# A nanobody against a fungal crystallin-like protein

A tryptophan on one of the target's strands offered a broad aromatic surface for a binder to gather around. The target was a Streptomyces killer toxin-like beta/gamma crystallin domain-containing protein from Sordariomycetes, possibly a single domain of it, and the binder was a 120-residue nanobody. All structures and binding outcomes here came from prediction, and none was measured.

Target sequence: MVRITAASVLAVAATYLQSVSAIKEIDLFSCFGDTQVGINKYFSLGTRAPTDSRVIFRCWADAGETNIDVGNVVTYNSGNNAGFLEYEPGDGWLYRHNFGKNVWNNTRNGKGWGAVVKIHIN

Starting nanobody: QVQLQESGGGLVQPGGSLRLSCTASESLGSLNSVGWYRQISGKERELVARILIKSGAADYSDSVKGRFTITRDNTKNTVYLQMNSLKRGDTAVYYCNAIIWDGGGVYVIWGQGTQVTVSS

This is the structural model for those sequences.
């Protein structure tokens, strides 16, 4: 975790500008096709639809970093990836959560991830 | 709704073996896959093994390859995790999950967990 001052922000911005991000969102059939033959390759976020007991997944392929706006996140699956996500759980604060490979996180009721606003895949 | 029940956890010495069971309340044929995950105290839940129900194809995390084997028995609606050569680092709560692919989304069911403790 990095404490950010004006000088630190400039250094961090320079670091981010040096990496060309290949990360992209992929369709659900591409994402969960690998689940049928083994471990997921892709990072995914699960959201709960308001009127449905099912968890709706969105998935990202390749390394890189992207800003997103995915609300009502109740779970993530890191697939074969390490990285971090940043999230706003609704208490007014932005948090960073680091993850390793092969993690399927399932947070308790009322403590979900809220809105995930950035993902970074190493 | 499908429910999963884990069993077979317990206390075992290093080098020992345990077999975990994950029994579904419906036919295994209604599931696309079943996986085992474990949560080591203070850590995130991590993949151990997963089996595709139709084909029987299995995949394992690197930390358990060669020591653990996942299998299924459709007649008993049960997926097994045979754990051999157990180490203290395998101490965790083990959870199974089931995935049903419906084309428009994923339906996921988790079990309640079973404790495995490897201690000398």
């Amino acid at each position: 975790m990095v404490r950010i001052t004006a000088a630190s922000v400039l250094a961090v911005a320079a670091t981010y500008l040096q990496s060309v991000s290949a990360i992209k969102e992929i369709d659900l059939f591409s994402c969960f096709g690998d689940t049928q033959v083994g471990i997921n390759k892709y990072f995914s976020l699960g959201t709960r639809a308001p009127t449905d007991s099912r968890v709706i997944f969105r998935c990202w392929a390749d390394a890189g970093e992207t800003n997103i706006d995915v609300g009502n996140v109740v779970t993530y699956n890191s697939g074969n990836n390490a990285g971090f996500l940043e999230y706003e759980p609704g208490d007014g604060w932005l948090y960073r959560h680091n993850f390793g490979k092969n993690v399927w996180n399932n947070t308790r009721n009322g403590k979900g991830w809220g809105a995930v606003v950035k993902i970074h895949i190493n | 709704q499908v429910q999963l029940q884990e069993s077979g956890g317990g206390l075992v010495q290093p080098g020992g073996s345990l077999r975990l069971s994950c029994t579904a309340s419906e036919s295994l044929g209604s599931l696309n896959s079943v996986g085992w995950y474990r949560q080591i105290s203070g850590k995130e839940r991590e993949l151990v093994a997963r089996i595709l129900i139709k084909s029987g194809a299995a995949d394992y995390s690197d930390s358990v390859k060669g020591r653990f084997t996942i299998t299924r028995d459709n007649t008993k609606n049960t997926v097994y995790l045979q754990m051999n050569s157990l180490k203290r680092g395998d101490t965790a709560v083990y959870y199974c999950n089931a995935i049903i692919w419906d084309g428009g989304g994923v339906y996921v069911i988790w079990g309640q967990g079973t404790q495995v403790t490897v201690s000398s």

Numbering runs sequentially along each chain rather than following an antibody scheme. In the starting model, the binder's Tyr37, Ile99, Val108 and Trp110 surrounded that tryptophan, the target's Trp104. The binder's CDR3 loop also reached the target's Leu28, Phe29, Phe32 and Arg54. Each mutant carried replacements in the binder and was compared with the current lead, the best design up to that point.

## The CDR2 edge and the aromatic residue of CDR3

L52I replaced a CDR2 leucine that lay against the target's Thr35, Gln36 and Val37. The mutant was predicted to bind better and became the current lead. Isoleucine kept Gln36 and Val37 but let go of Thr35. Its earlier branch point may have suited this edge, although the contacts did not explain the gain.

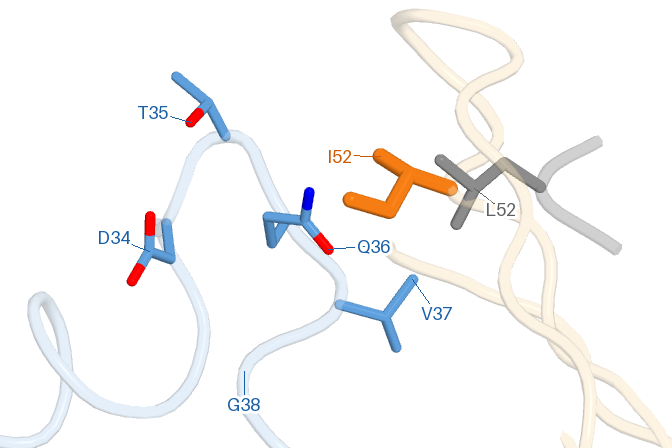
L52I beside target residues Asp34 to Gly38, with the old side chain in gray, the new one in orange and the target's residues in blue. Throughout, dashed lines are the polar contacts of just the one model drawn; the text follows the consensus of the predictions, so the two can differ.

W101Y changed the CDR3 tryptophan that covered the target's Leu28, Phe29 and Phe32. Placed in the current lead, it shifted predicted binding unfavorably and was dropped. Tyrosine kept both phenylalanines and hydrogen-bonded to the backbone of the target's Gly33, but ceded Leu28 to the binder's Val106. The binder's Ile99 also lost the target's Trp104, so the smaller ring may have unsettled the loop in this background.

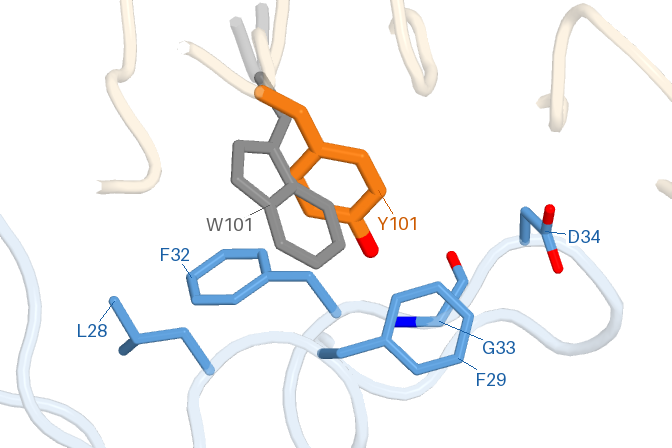
W101Y with the target's Leu28, Phe29, Phe32 and Gly33.

## CDR2 over the target's Val37 and Ile39

R50S shortened a CDR2 arginine that rested on the target's Val37 and Ile39. For the modelled complex, this was a strongly affinity-reducing change, and the mutant could not be placed reliably. Arginine's long hydrocarbon stem can cover nonpolar groups, and serine probably fell short of them.

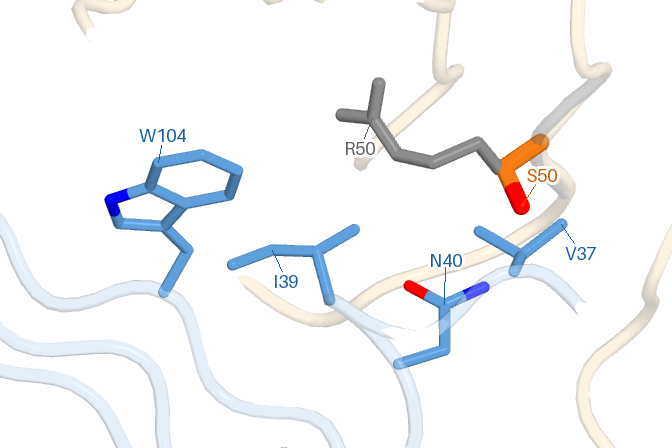
R50S laid onto the earlier design's pose, near the target's Val37, Ile39 and Asn40.

R50I+D59L made the same arginine nonpolar, along with a CDR2 aspartate that touched the target's Val37. The binder was predicted to hold on far more loosely than the current lead, with no dependable binding geometry. Added hydrophobicity apparently could not substitute for the reach or charge of the original pair.

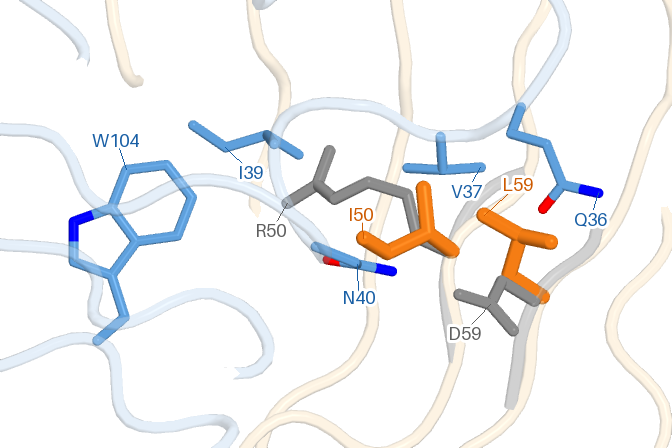
R50I+D59L laid onto the earlier design's pose, near the target's Gln36, Val37, Ile39 and Asn40.

## CDR3 from the target's Arg54 to its aromatic patch

D102Q neutralized an aspartate that had formed a salt bridge with the target's Arg54 in the starting model but only grazed it in the current lead. With this replacement, predicted affinity fell sharply and the pose became uncertain. So faint a contact did not explain the loss, though the aspartate may have supplied longer-range attraction or shaped the loop.

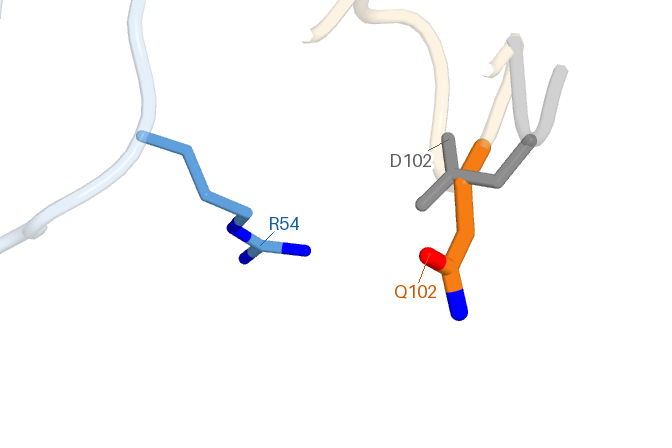
D102Q and the target's Arg54.

A57V+I99L+Y107S altered both CDR2 and CDR3. The binder's Ala57 had brushed the target's Thr35 and Val37, Ile99 had nestled against Phe32, Ile39 and Trp104, and Tyr107 had lain along Arg54 and hydrogen-bonded to it. The mutant was expected to bind much more loosely, and no trustworthy complex emerged. Reshaping a central hydrophobic residue while removing an arginine partner was a plausible cause, but the effects could not be separated.

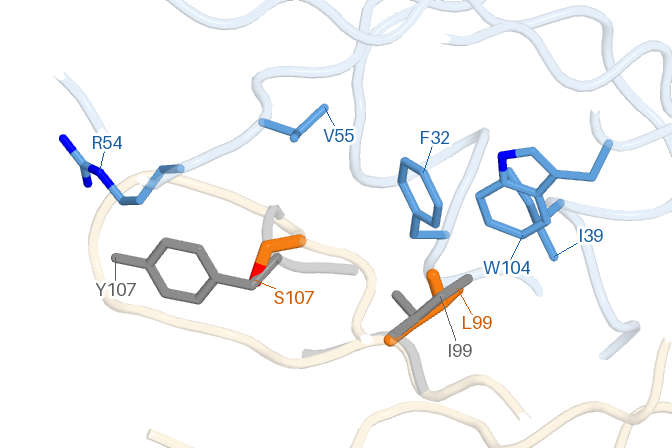
I99L and Y107S laid onto the earlier design's pose, with the target's Phe32, Ile39, Arg54 and Trp104.

I99P+Y107F+V108A changed the same isoleucine and tyrosine, plus a valine that contacted the target's Phe57 and Trp104. This mutant was predicted to bind far worse, and its position was unresolved. Proline restricts the backbone, phenylalanine lacks tyrosine's hydroxyl and alanine covers less surface, so any of them could have contributed.

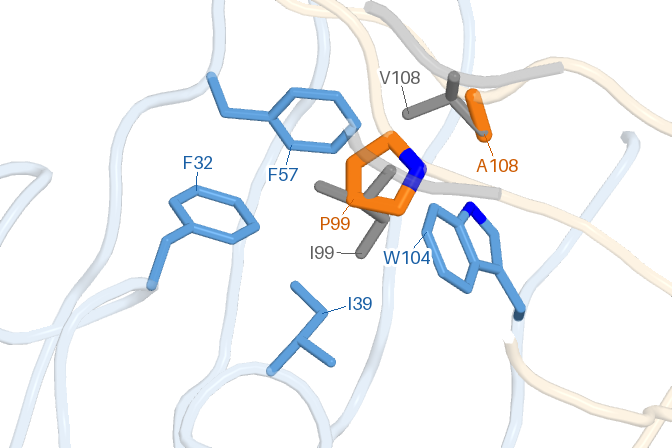
I99P and V108A laid onto the earlier design's pose, with the target's Phe32, Ile39, Phe57 and Trp104.

W101Y+G105Q+Y107D replaced the tryptophan on the target's Leu28, Phe29 and Phe32, a glycine that skimmed its Ile56, and the tyrosine on its Arg54. Together they shifted predicted binding favorably, and the mutant became the current lead. Tyr101 met Leu28 and Phe29, Gln105 lay against Arg54, and Asp107 formed a salt bridge with that arginine. The binder's Ile52 gained the target's Thr35 and Ile39, while Arg50 and Ile52 left Val37 and Ile99 left Ile39.

Because W101Y alone had been unfavorable, the new partners for Arg54 probably accounted for the gain. Neither was tested alone, however, and the tyrosine may have behaved differently in their company.

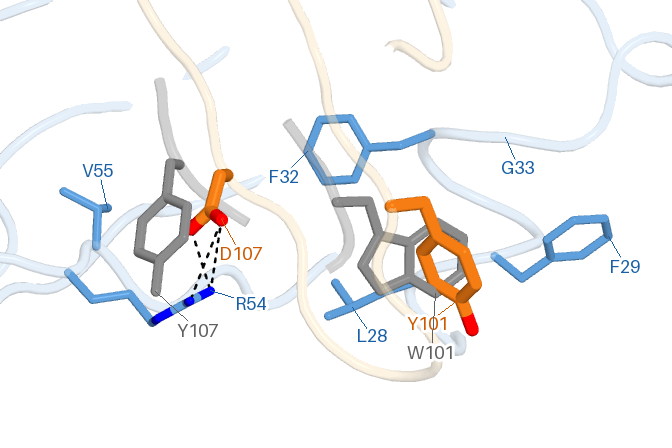
W101Y and Y107D with the target's Leu28, Phe29, Phe32 and Arg54.

N97L+V108W changed an asparagine at the base of CDR3, in marginal contact with the target's Trp104, and the valine against Phe57 and Trp104. The pair was computed to be strongly affinity-reducing and yielded no credible arrangement. A bulky indole may have crowded the target's rings, though losing the polar asparagine could also have mattered.

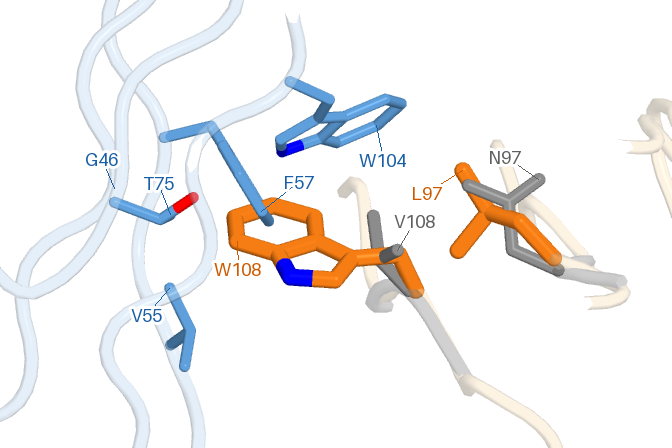
N97L+V108W laid onto the earlier design's pose, near the target's Val55, Phe57 and Trp104.

I99A+D107Y trimmed the isoleucine touching the target's Phe32 and Trp104 and restored tyrosine in place of the aspartate paired with Arg54. The modelled binder held on far more loosely than the current lead and had no well-defined placement. Tyr107 had been tolerated earlier, which cast suspicion on a cavity left by alanine, but the charge pair was removed too.

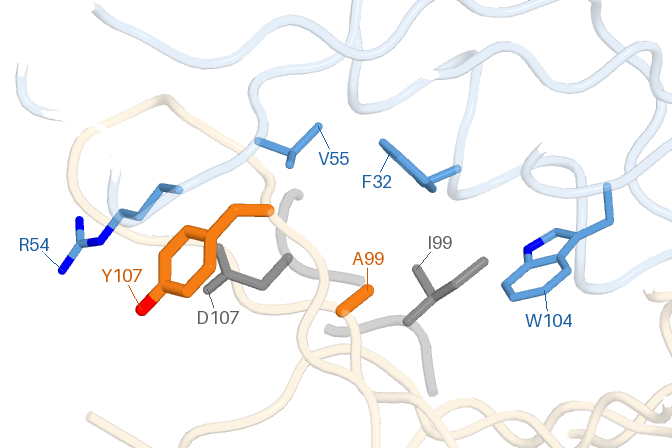
I99A+D107Y with the target's Phe32, Arg54 and Trp104.

R50I+I99V+V108G shortened the arginine on the target's Ile39, the isoleucine on Phe32 and Trp104, and the valine on Phe57 and Trp104. Predicted affinity dropped steeply, and the docking was unreliable. The mutant probably left too little side chain to cover this nonpolar surface, and glycine may also have loosened CDR3.

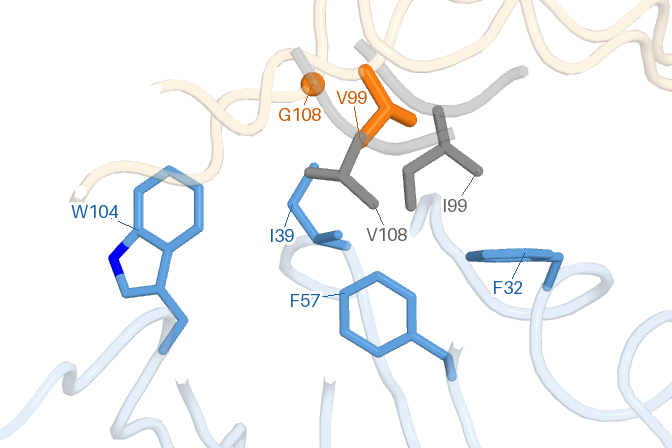
I99V and V108G among the target's Phe32, Ile39, Phe57 and Trp104.

D59H+Y101H put histidines in place of the CDR2 aspartate, now on the target's Ile39, and the tyrosine on Leu28 and Phe29. The binder was expected to bind much more loosely, and no convincing pose was found. A smaller, more polar ring may have suited the hydrophobic helix poorly, although the change at position 59 could equally have been responsible.

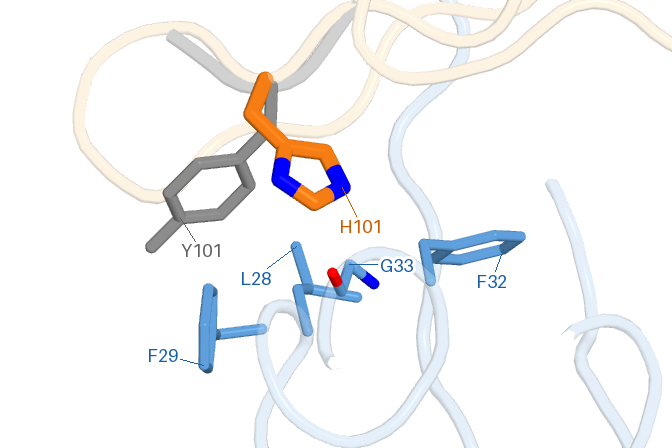
Y101H laid onto the earlier design's pose, beside the target's Leu28, Phe29 and Phe32.

N97V+Y101W+V108Y replaced the asparagine bordering the target's Trp104, the tyrosine on Leu28 and Phe29, and the valine on Phe57 and Trp104. The mutant was predicted to bind far worse, with its orientation left in doubt. Trp101 had served in earlier leads, so the likelier causes were those shared with N97L+V108W: a large ring at position 108 or a nonpolar residue at 97.

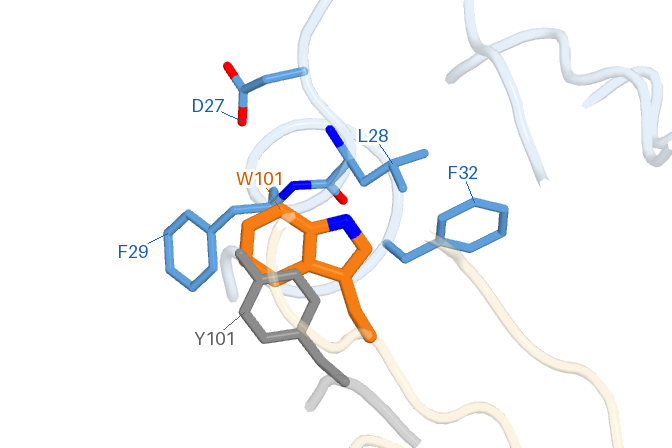
Y101W laid onto the earlier design's pose, beside the target's Asp27, Leu28, Phe29 and Phe32.

## CDR1 and CDR2 along the target's loop

N32T+I52L changed a CDR1 asparagine that hydrogen-bonded to the backbone of the target's Phe32, and returned the isoleucine on the target's Thr35 and Ile39 to leucine. In the current lead, the pair shifted predicted binding favorably and was carried forward. Thr32 settled against the target's Gly33 and Asp34, Leu52 spanned Asp34, Thr35, Gln36 and Ile39, and the binder's Ala57 reached Gln36. Broader coverage of this loop may have outweighed the lost hydrogen bond. Since isoleucine had been preferred earlier, the better residue at position 52 may have depended on its neighbors.

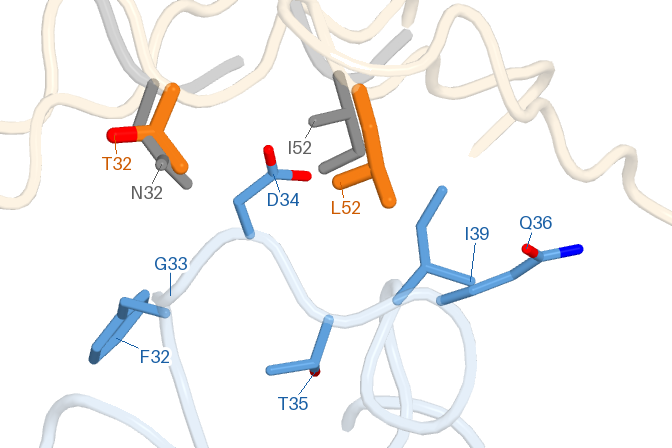
N32T+I52L along target residues Phe32 to Gln36 and Ile39.

S55Y+D59S enlarged a CDR2 serine at the fringe of the target's Asp34 and shortened the aspartate on Ile39. For the modelled complex, this was a strongly affinity-reducing change. The binder shifted so that Tyr55 met the target's Val55 and Phe57 and hydrogen-bonded to Asn105, while Ser59 touched Leu28. The binder's Glu44 lost a hydrogen bond to the target's Tyr76, Ala57 left Gln36, and Tyr101 left Gly33. The new contacts seemed to reflect a poorer overall fit.

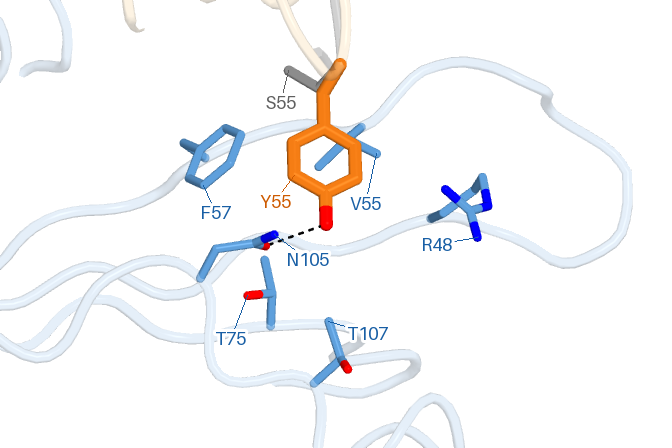
S55Y with the old binder laid onto the new pose, near the target's Val55, Phe57 and Asn105.

D59W placed a large ring where the aspartate had touched the target's Ile39. The binder was predicted to hold on more loosely than the current lead, and the replacement was not kept. Trp59 reached the target's Val37 and Asn40, the binder's Arg50 gained Asn40, and its Glu44 gained His97 and Asn105. However, Leu52 lost the target's Ile39 and Ala57 lost Gln36, suggesting that the indole had nudged CDR2 out of place.

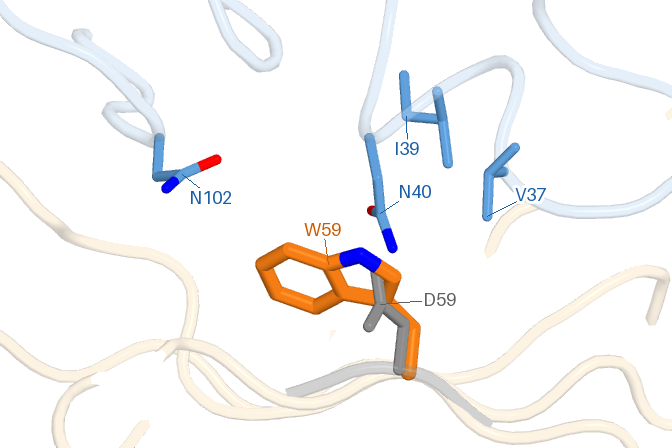
D59W with the target's Val37, Ile39, Asn40 and Asn102.

## The assembled interface

The best design overall carried N32T+W101Y+G105Q+Y107D, with position 52 back at its original leucine. It was predicted to bind far better than the starting nanobody, and its interface was modelled with confidence.

Final nanobody: QVQLQESGGGLVQPGGSLRLSCTASESLGSLTSVGWYRQISGKERELVARILIKSGAADYSDSVKGRFTITRDNTKNTVYLQMNSLKRGDTAVYYCNAIIYDGGQVDVIWGQGTQVTVSS

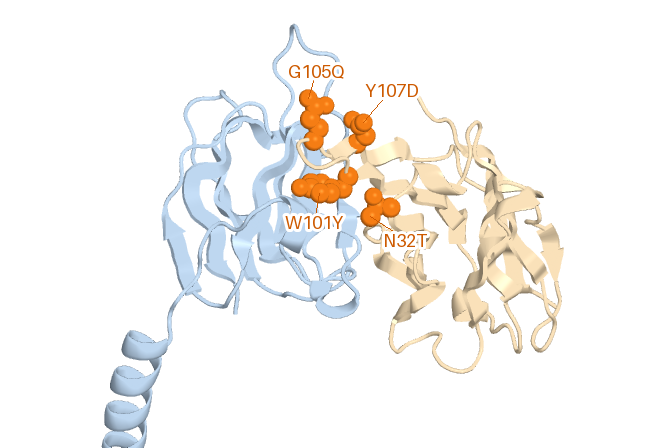
The final complex, with the target in pale blue, the binder in pale orange and side chains that differ from the start as orange spheres.

## What this target wants from a binder

The predictions favored medium-sized hydrophobic residues against the target's Phe32, Phe57 and Trp104, supplied by the binder's Ile99, Val106 and Val108. The framework, never varied, completed this core with Tyr37 and Trp110 on Trp104 and backbone hydrogen bonds from Arg45 and Leu47 to the target's Trp104 and Asn102.

Around the core, the models favored a large aromatic residue at binder position 101 for the target's Leu28 and Phe29. They favored acidic and polar neighbors for its Arg54, with Asp107 and Gln105 in contact and Asp102 retained. The target's stretch from Gly33 to Ile39 was best matched by a compact Thr32, an aliphatic residue at 52, the long Arg50 and Asp59.

The predictions argued against shortening Arg50 to serine, neutralizing Asp102 or putting tryptophan at 59, each of which was tested alone. Every mutant that altered Ile99 or Val108 also fared far worse, though always alongside other replacements, so the models favored leaving that pair intact and adjusting the rim.